The target is a DUF4926 domain-containing protein from unclassified Shinella, and the binder is a minibinder of 94 residues.

Target sequence: MIGQYDYIFRHYGVRPVVGGRVEHTVTGEFGTILKEADTHKHYVHVRFDGCDQPGLCHPMELDFLAPDEIEGASAPSSSGTGGTNDVA

Starting binder sequence: SPSLRLARVLSGVTSRMERFIDKMMASIRRARENGENWQEEARDMSERARETFRRVGYSANVDWDENRVVVAVAPSEKAREARRRAREAFRRLQ

Modelled complex:
Amino acid sequence: MIGQYDYIFRHYGVRPVVGGRVEHTVTGEFGTILKEADTHKHYVHVRFDGCDQPGLCHPMELDFLAPDEIEGASAPSSSGTGGTNDVA
Amino acid sequence: SPSLRLARVLSGVTSRMERFIDKMMASIRRARENGENWQEEARDMSERARETFRRVGYSANVDWDENRVVVAVAPSEKAREARRRAREAFRRLQ
Repeated sequence: MIGQYDYIFRHYGVRPVVGGRVEHTVTGEFGTILKEADTHKHYVHVRFDGCDQPGLCHPMELDFLAPDEIEGASAPSSSGTGGTNDVA
Repeated sequence: SPSLRLARVLSGVTSRMERFIDKMMASIRRARENGENWQEEARDMSERARETFRRVGYSANVDWDENRVVVAVAPSEKAREARRRAREAFRRLQ
């Protein structure tokens, strides 16, 4: 997705990838990155596993998981989820 | 001084909690160094920290002024003691 999370990249040095997996640094909850929300450009839009409603998280609340770092977490790519699995 | 002075007052925190706290403090410092509105960043991170830590039974406080930031995190039952020590740490950063 062109232009997704440009503000976060410029200001926090990370680029959230739509469909990527994250772990909340404090709670340990795993989630999937969604498209950038229309508001709060400095937040990552995340759907946490087991939650119907997505939420907004500051990038510093999240660990961004590489595809080969998924341990003990639900793996969207193993469930056939498409999207940004072409990132390293 | 031109640089922020930062301190942490931590009790009973896990390695993951400490990592988040370090990332938060680095984000605030980076905003200051880049000439951005770092006090808005501090306020935003304070609100997120309070909410996030409360969910796991911890109290989190971020206090700041022109040149100082103190982050205090402790289990909720030790919050009063942590706030007292945070005030002391804040004074020492003068």

Every structure here is a model, and every binding effect is a prediction scored from such models; nothing was measured in a laboratory.

The parent is, to begin with, the starting design. Does E41F, on the binder's helix 2, make it stick better to the target? No, the prediction is that it makes binding worse, so the parent stays. In the parent, E41 hydrogen-bonds to the target's Y12 and H58 and also lies against Y12. With F41 the model finds no placement it can trust. Phenylalanine has no charge and cannot form those side-chain hydrogen bonds, which probably accounts for the loss.

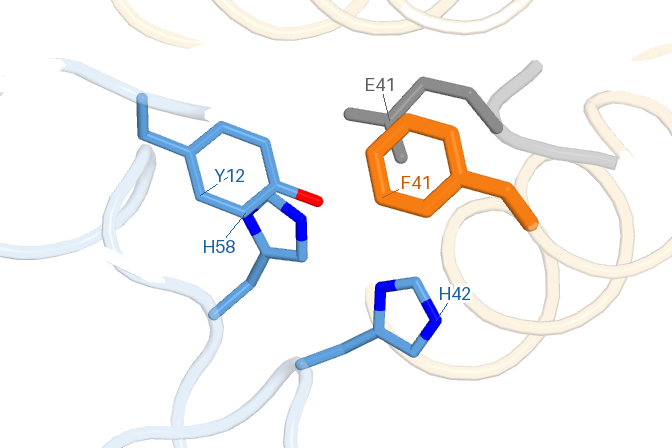
E41F in close-up, with the old side chain in gray, the new one in orange and the target's Y12, H42 and H58 in blue. Each close-up shows one of several predicted models, with close polar atoms joined by dashes; the text counts only contacts that most of the models share.

What is the expected outcome of E36K, in the loop that follows helix 1, relative to the parent? Likely impaired, and the parent is kept. E36 hydrogen-bonds to the target's H11. K36 has no reliable modelled position, so no replacement contact can be read. The substitution turns a negative side chain into a positive one, and H11 probably loses a suitable partner.

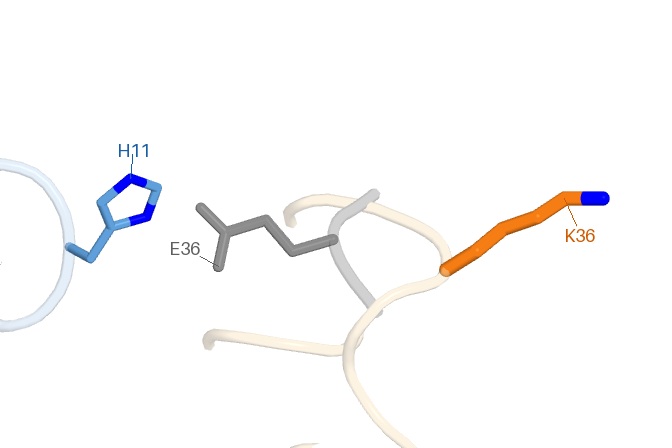
E36K laid onto the parent's pose, with the target's H11 drawn.

T52 is on helix 2. Does the T52V variant gain or lose affinity compared with the parent? It is predicted to gain affinity, and it becomes the new parent. T52 packs against the target's H24 and V26 and hydrogen-bonds to E61. V52 keeps the packing on H24 and V26 and touches E61 as well, but gives up the hydrogen bond. A likely reading is that a fully nonpolar side chain suits the contact with V26 better, and that this outweighs the lost bond.

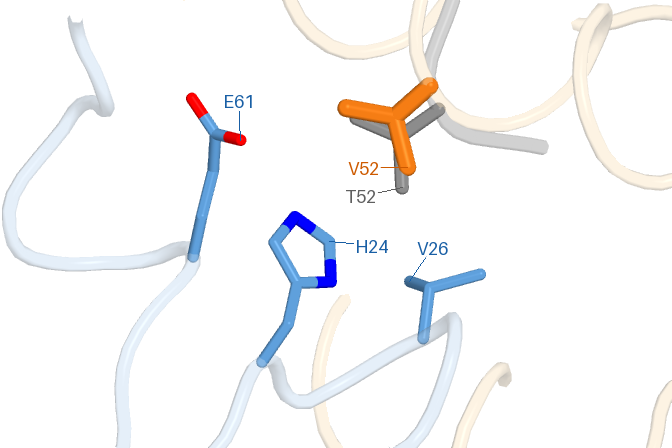
T52V in close-up, with the target's H24, V26 and E61 drawn.

Does M17Q, on helix 1, bind the target more tightly than the parent does? Yes, more tightly by prediction, and the substitution is carried forward. M17 makes only marginal contact with the target's V26, whereas Q17 hydrogen-bonds to the backbone of that same residue. Elsewhere, the binder's V56 now packs on the target's T27, while K23 loses a hydrogen bond to the backbone of L62. The polar glutamine probably helps by forming a bond that methionine's side chain had not supplied.

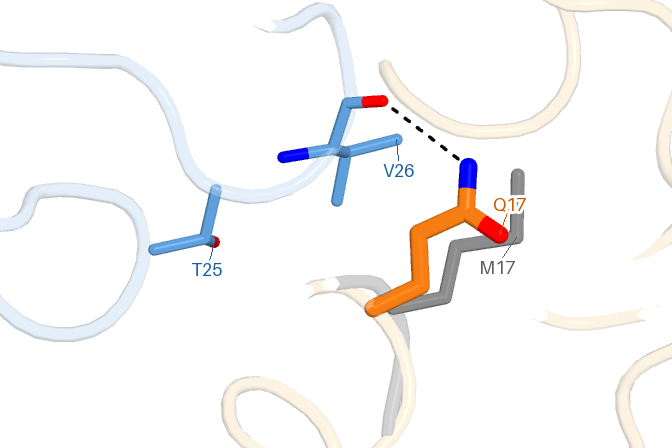
M17Q, with the old binder laid onto the new pose and the target's T25 and V26 drawn.

In which direction does F53I, on helix 2, shift affinity for the target? Downward, and by a large predicted margin; the parent stays. F53 packs on the target's V26. For I53 the model offers no dependable arrangement, so its contacts are unknown. Isoleucine is also nonpolar, so greasiness alone does not seem to be enough here. The smaller, non-aromatic side chain may cover V26 less well.

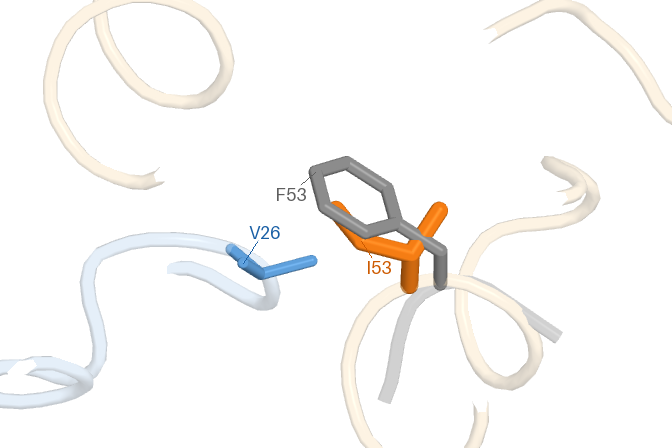
F53I laid onto the parent's pose, with the target's V26 drawn.

How does M45L, on helix 2, change binding to the target? It is predicted to boost binding, and L45 enters the parent. Both the old and the new side chain pack on the target's H58 and M60, so the direct contacts look alike. The one listed gain lies elsewhere: the binder's K23 again hydrogen-bonds to the backbone of L62. That may contribute, but the contacts do not settle why leucine does better.

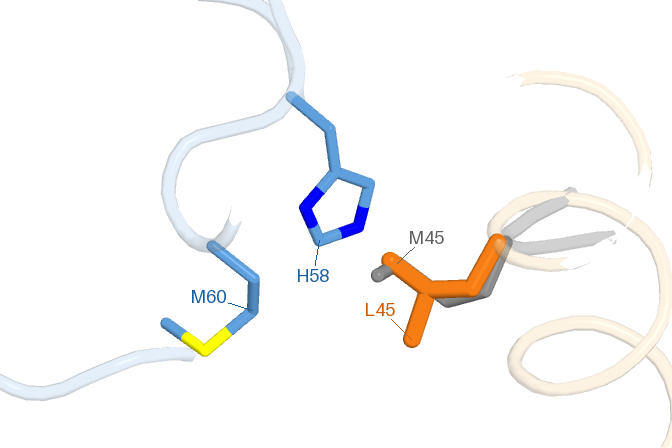
M45L in close-up, with the target's H58 and M60 drawn.

Does R55W, on helix 2, make the binder stick better? No, it is predicted to make binding worse, and the parent is unchanged. R55 has no lasting contact with the target in this parent, and W55 manages only a glancing one with T27. Meanwhile two contacts disappear elsewhere: R16's hydrogen bond to the backbone of the target's T25, and R48's packing on E61. The bulky tryptophan seems to bring little of its own to offset those losses.

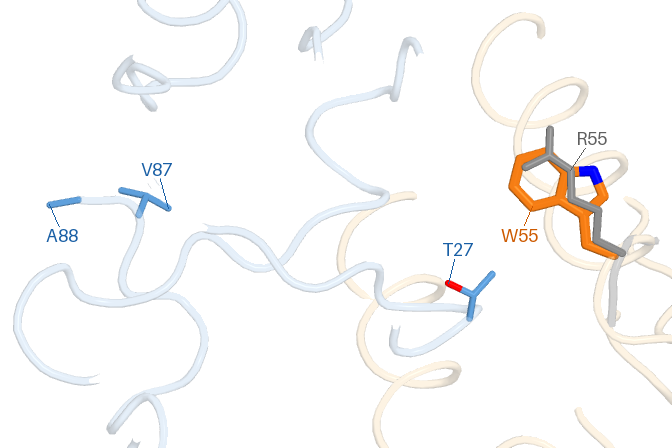
R55W in close-up, with the target's T27, V87 and A88 drawn.

R48 is on helix 2. What outcome is expected for R48I relative to the parent? Likely impaired, and severely; the parent stays. R48 packs on the target's Y43 and E61 and forms a salt bridge with E61. I48 gets no pose worth reading. Isoleucine carries no charge, so it cannot make the salt bridge, and E61 is probably left without its partner.

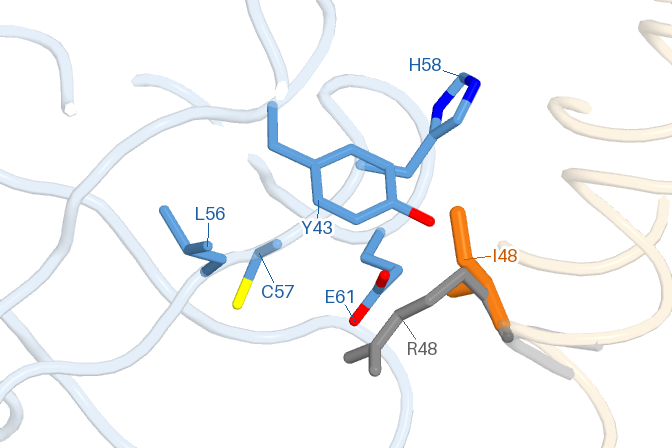
R48I laid onto the parent's pose, with the target's Y43, L56, C57, H58 and E61 drawn.

The same position can be tested with the charge kept. Does R48K gain or lose affinity compared with the parent? It is predicted to lose affinity, again by a large margin, and is not carried forward. The parent's R48 has the same contacts with Y43 and E61 as before, while the model is unsure where K48 goes. A positive charge alone therefore does not appear to satisfy this site; arginine's larger head group may matter too.

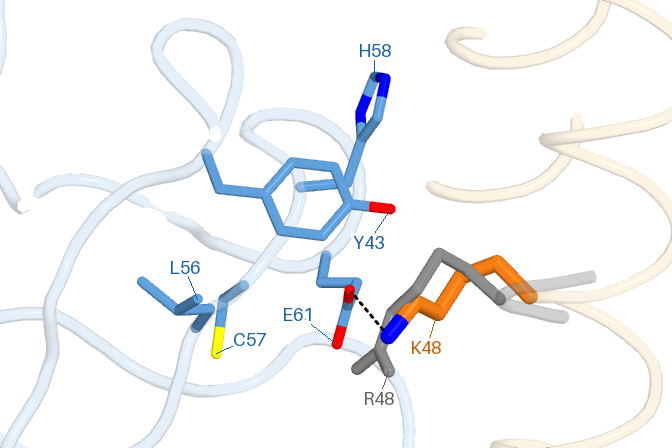
R48K in close-up, with the target's Y43, L56, C57, H58 and E61 drawn.

Does R48W bind more tightly than the parent does? No, far less tightly according to the prediction, and R48 remains. The contacts at stake are again the packing on the target's Y43 and E61 and the salt bridge to E61. No trustworthy position emerges for W48. Tryptophan is large and aromatic, but it is uncharged, so size probably cannot make up for the missing salt bridge.

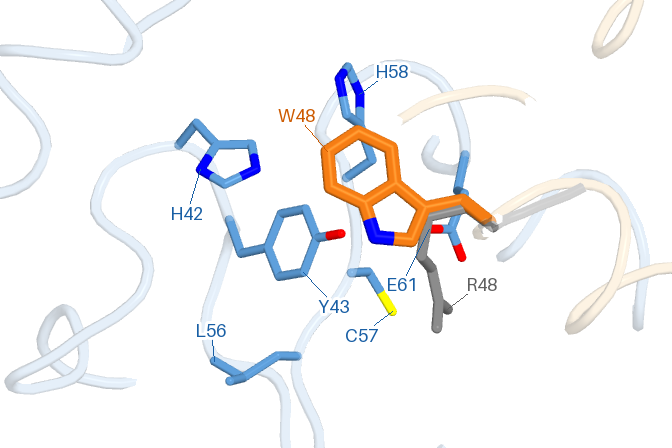
R48W laid onto the parent's pose, with the target's H42, Y43, L56, C57, H58 and E61 drawn.

In which direction does R54S, on helix 2, shift affinity? Upward, by prediction, and S54 joins the parent. Neither R54 nor S54 keeps a steady contact with the target, and no other contact is recorded as changing. The contacts therefore do not explain the gain. It is best remembered as an unexplained improvement away from the direct interface.

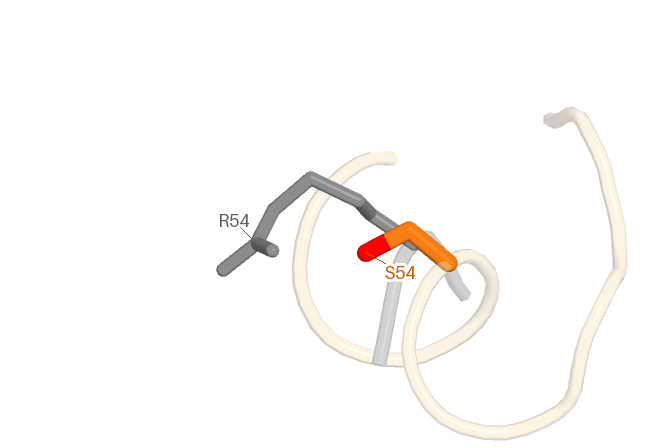
R54S in close-up, where no target residue is near enough to be drawn.

Position 45 now holds leucine. How does L45F change binding? It is predicted to boost binding, and F45 replaces L45 in the parent. The contacts give a mixed account. L45 packs on the target's H58 and M60, but F45 holds no steady contact. Around it, R16 gains a salt bridge with D63, Q17 packs on V26 and M24 packs on H58. In exchange, R16 loses its hydrogen bond to the backbone of T25, and K23 loses both its hydrogen bond to the backbone of L62 and its salt bridge with D63. The benefit may be indirect, through these neighbors, but that remains uncertain.

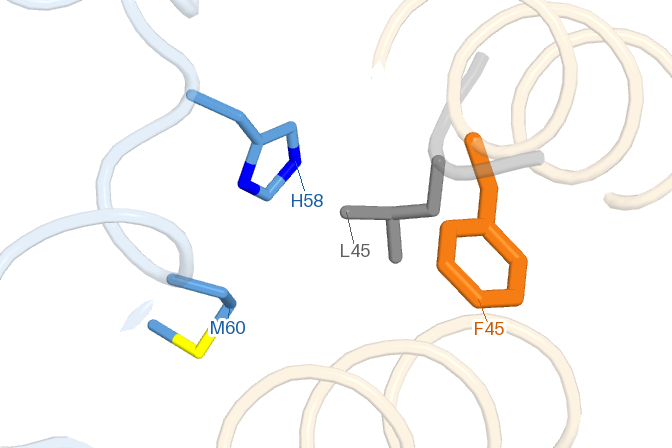
L45F in close-up, with the target's H58 and M60 drawn.

Does N34R, near the end of helix 1, make the binder stick better? No, binding is predicted to stay roughly where it was, and the parent is kept. N34 has no steady target contact, and R34 only grazes the target's H11. Such a slight contact probably adds little.

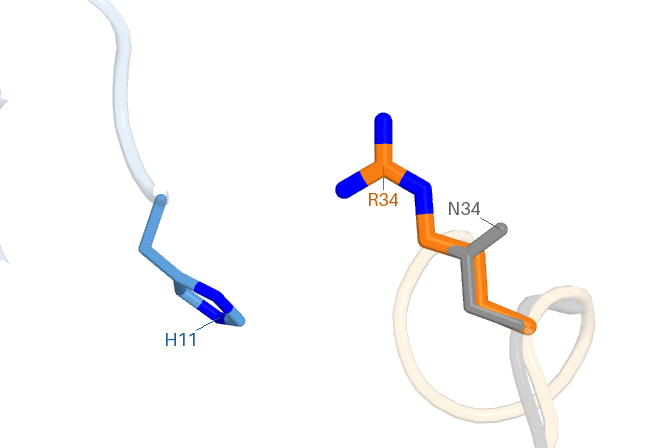
N34R in close-up, with the target's H11 drawn.

What outcome is expected for R48T relative to the parent? Likely impaired, and by a wide margin, so R48 stays. R48 packs on the target's Y43 and E61 and pairs with E61 in a salt bridge. T48 still packs on E61, but its contact with Y43 and the salt bridge are gone. Threonine is short and uncharged, which fits both losses.

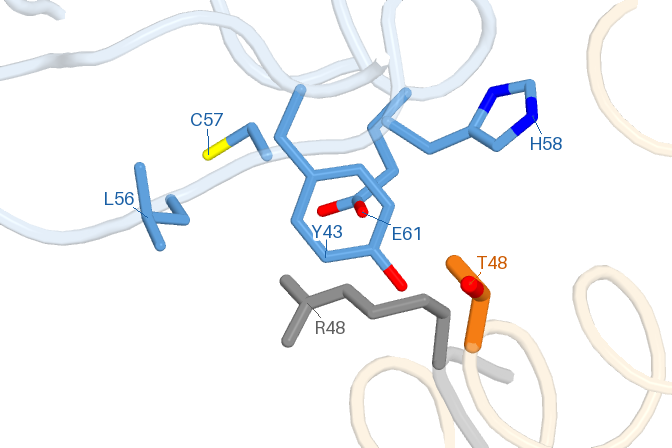
R48T in close-up, with the target's Y43, L56, C57, H58 and E61 drawn.

L6 lies on the binder's first strand. Does L6M gain or lose affinity compared with the parent? Neither; affinity is predicted to hold, and the parent does not change. Neither side chain has a steady contact with the target. The hydrogen bond from the binder's E41 to the target's Y12 drops out of the model, yet the predicted outcome barely moves. Swapping one nonpolar residue for another away from the target probably matters little.

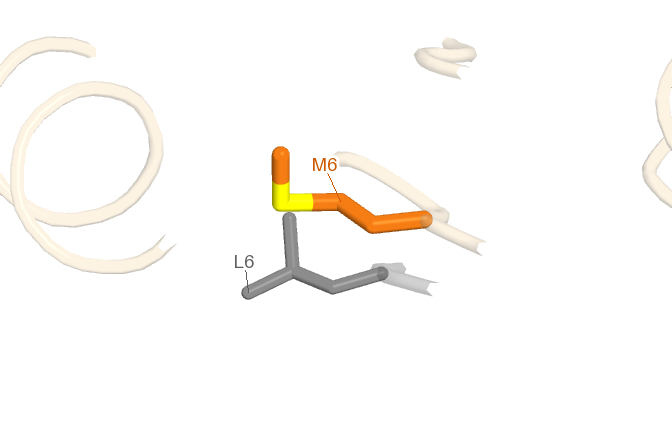
L6M in close-up, where no target residue is near enough to be drawn.

Does V56I, on helix 2, bind more tightly than the parent? No, just about as tightly by prediction, and V56 is retained. V56 packs on the target's V26 and T27, while I56 keeps only the V26 contact. Both side chains are nonpolar, so the shared packing on V26 probably preserves most of what this position offers.

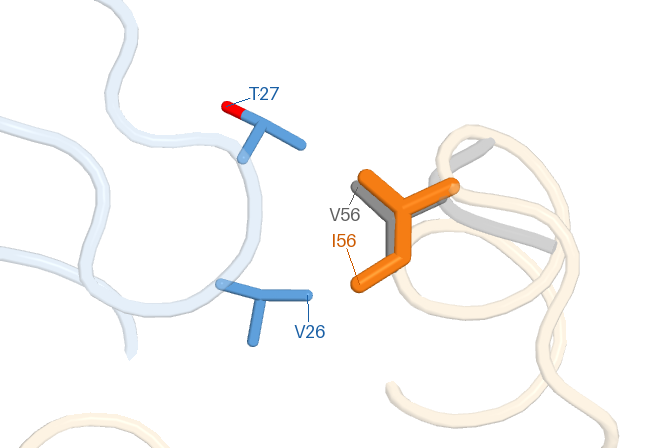
V56I in close-up, with the target's V26 and T27 drawn.

R48K can be asked again, now that the parent also carries S54 and F45. In which direction does it shift affinity? Downward by prediction, and the parent stands. This time K48 is placed clearly: it keeps the packing on the target's Y43 and E61 and the salt bridge with E61, and adds a hydrogen bond to the backbone of L56. Elsewhere, E41 loses its hydrogen bond to Y12. That loss also occurred with L6M at no evident cost, so the listed contacts do not fully explain why lysine falls short.

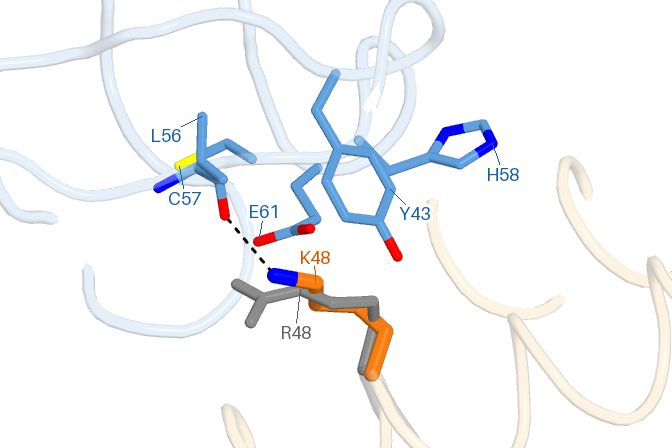
R48K on the later parent, with the target's Y43, L56, C57, H58 and E61 drawn.

The best design overall is the last parent, which differs from the starting design by M17Q/M45F/T52V/R54S and is predicted to bind far better.

Final binder sequence: SPSLRLARVLSGVTSRQERFIDKMMASIRRARENGENWQEEARDFSERAREVFSRVGYSANVDWDENRVVVAVAPSEKAREARRRAREAFRRLQ

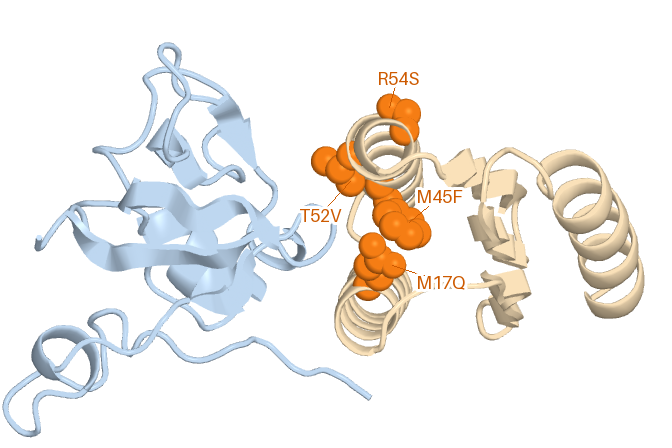
The whole final complex, with the target in pale blue, the binder in pale orange and the side chains that differ from the start as orange spheres.

What does this target want from a binder? The predictions favor two helices that combine nonpolar packing with well-placed charge. Around the target's V26, position 52 does better with valine than threonine, position 53 favors phenylalanine over isoleucine, and position 56 accepts valine or isoleucine. Glutamine at 17 adds a hydrogen bond to V26's backbone.

Position 48 is the most demanding one tested. Arginine, facing Y43 and E61, is favored over isoleucine, tryptophan, threonine and lysine, and lysine falls short even when its salt bridge is modelled. Acidic residues are favored at 41, near Y12, and at 36, near H11, though each rests on a single substitution. R16 and R19 pair with the target's acidic E23 and D63 in the final model, but neither was tested.

At position 45, leucine improves on methionine and phenylalanine on leucine, for reasons the contacts leave open; the same is true of serine at 54. Positions 6 and 34 tolerate the changes tried. The predictions advise against removing the arginine at 48, replacing the acidic residues at 36 and 41 with lysine and phenylalanine respectively, swapping F53 for isoleucine, or placing tryptophan at 55.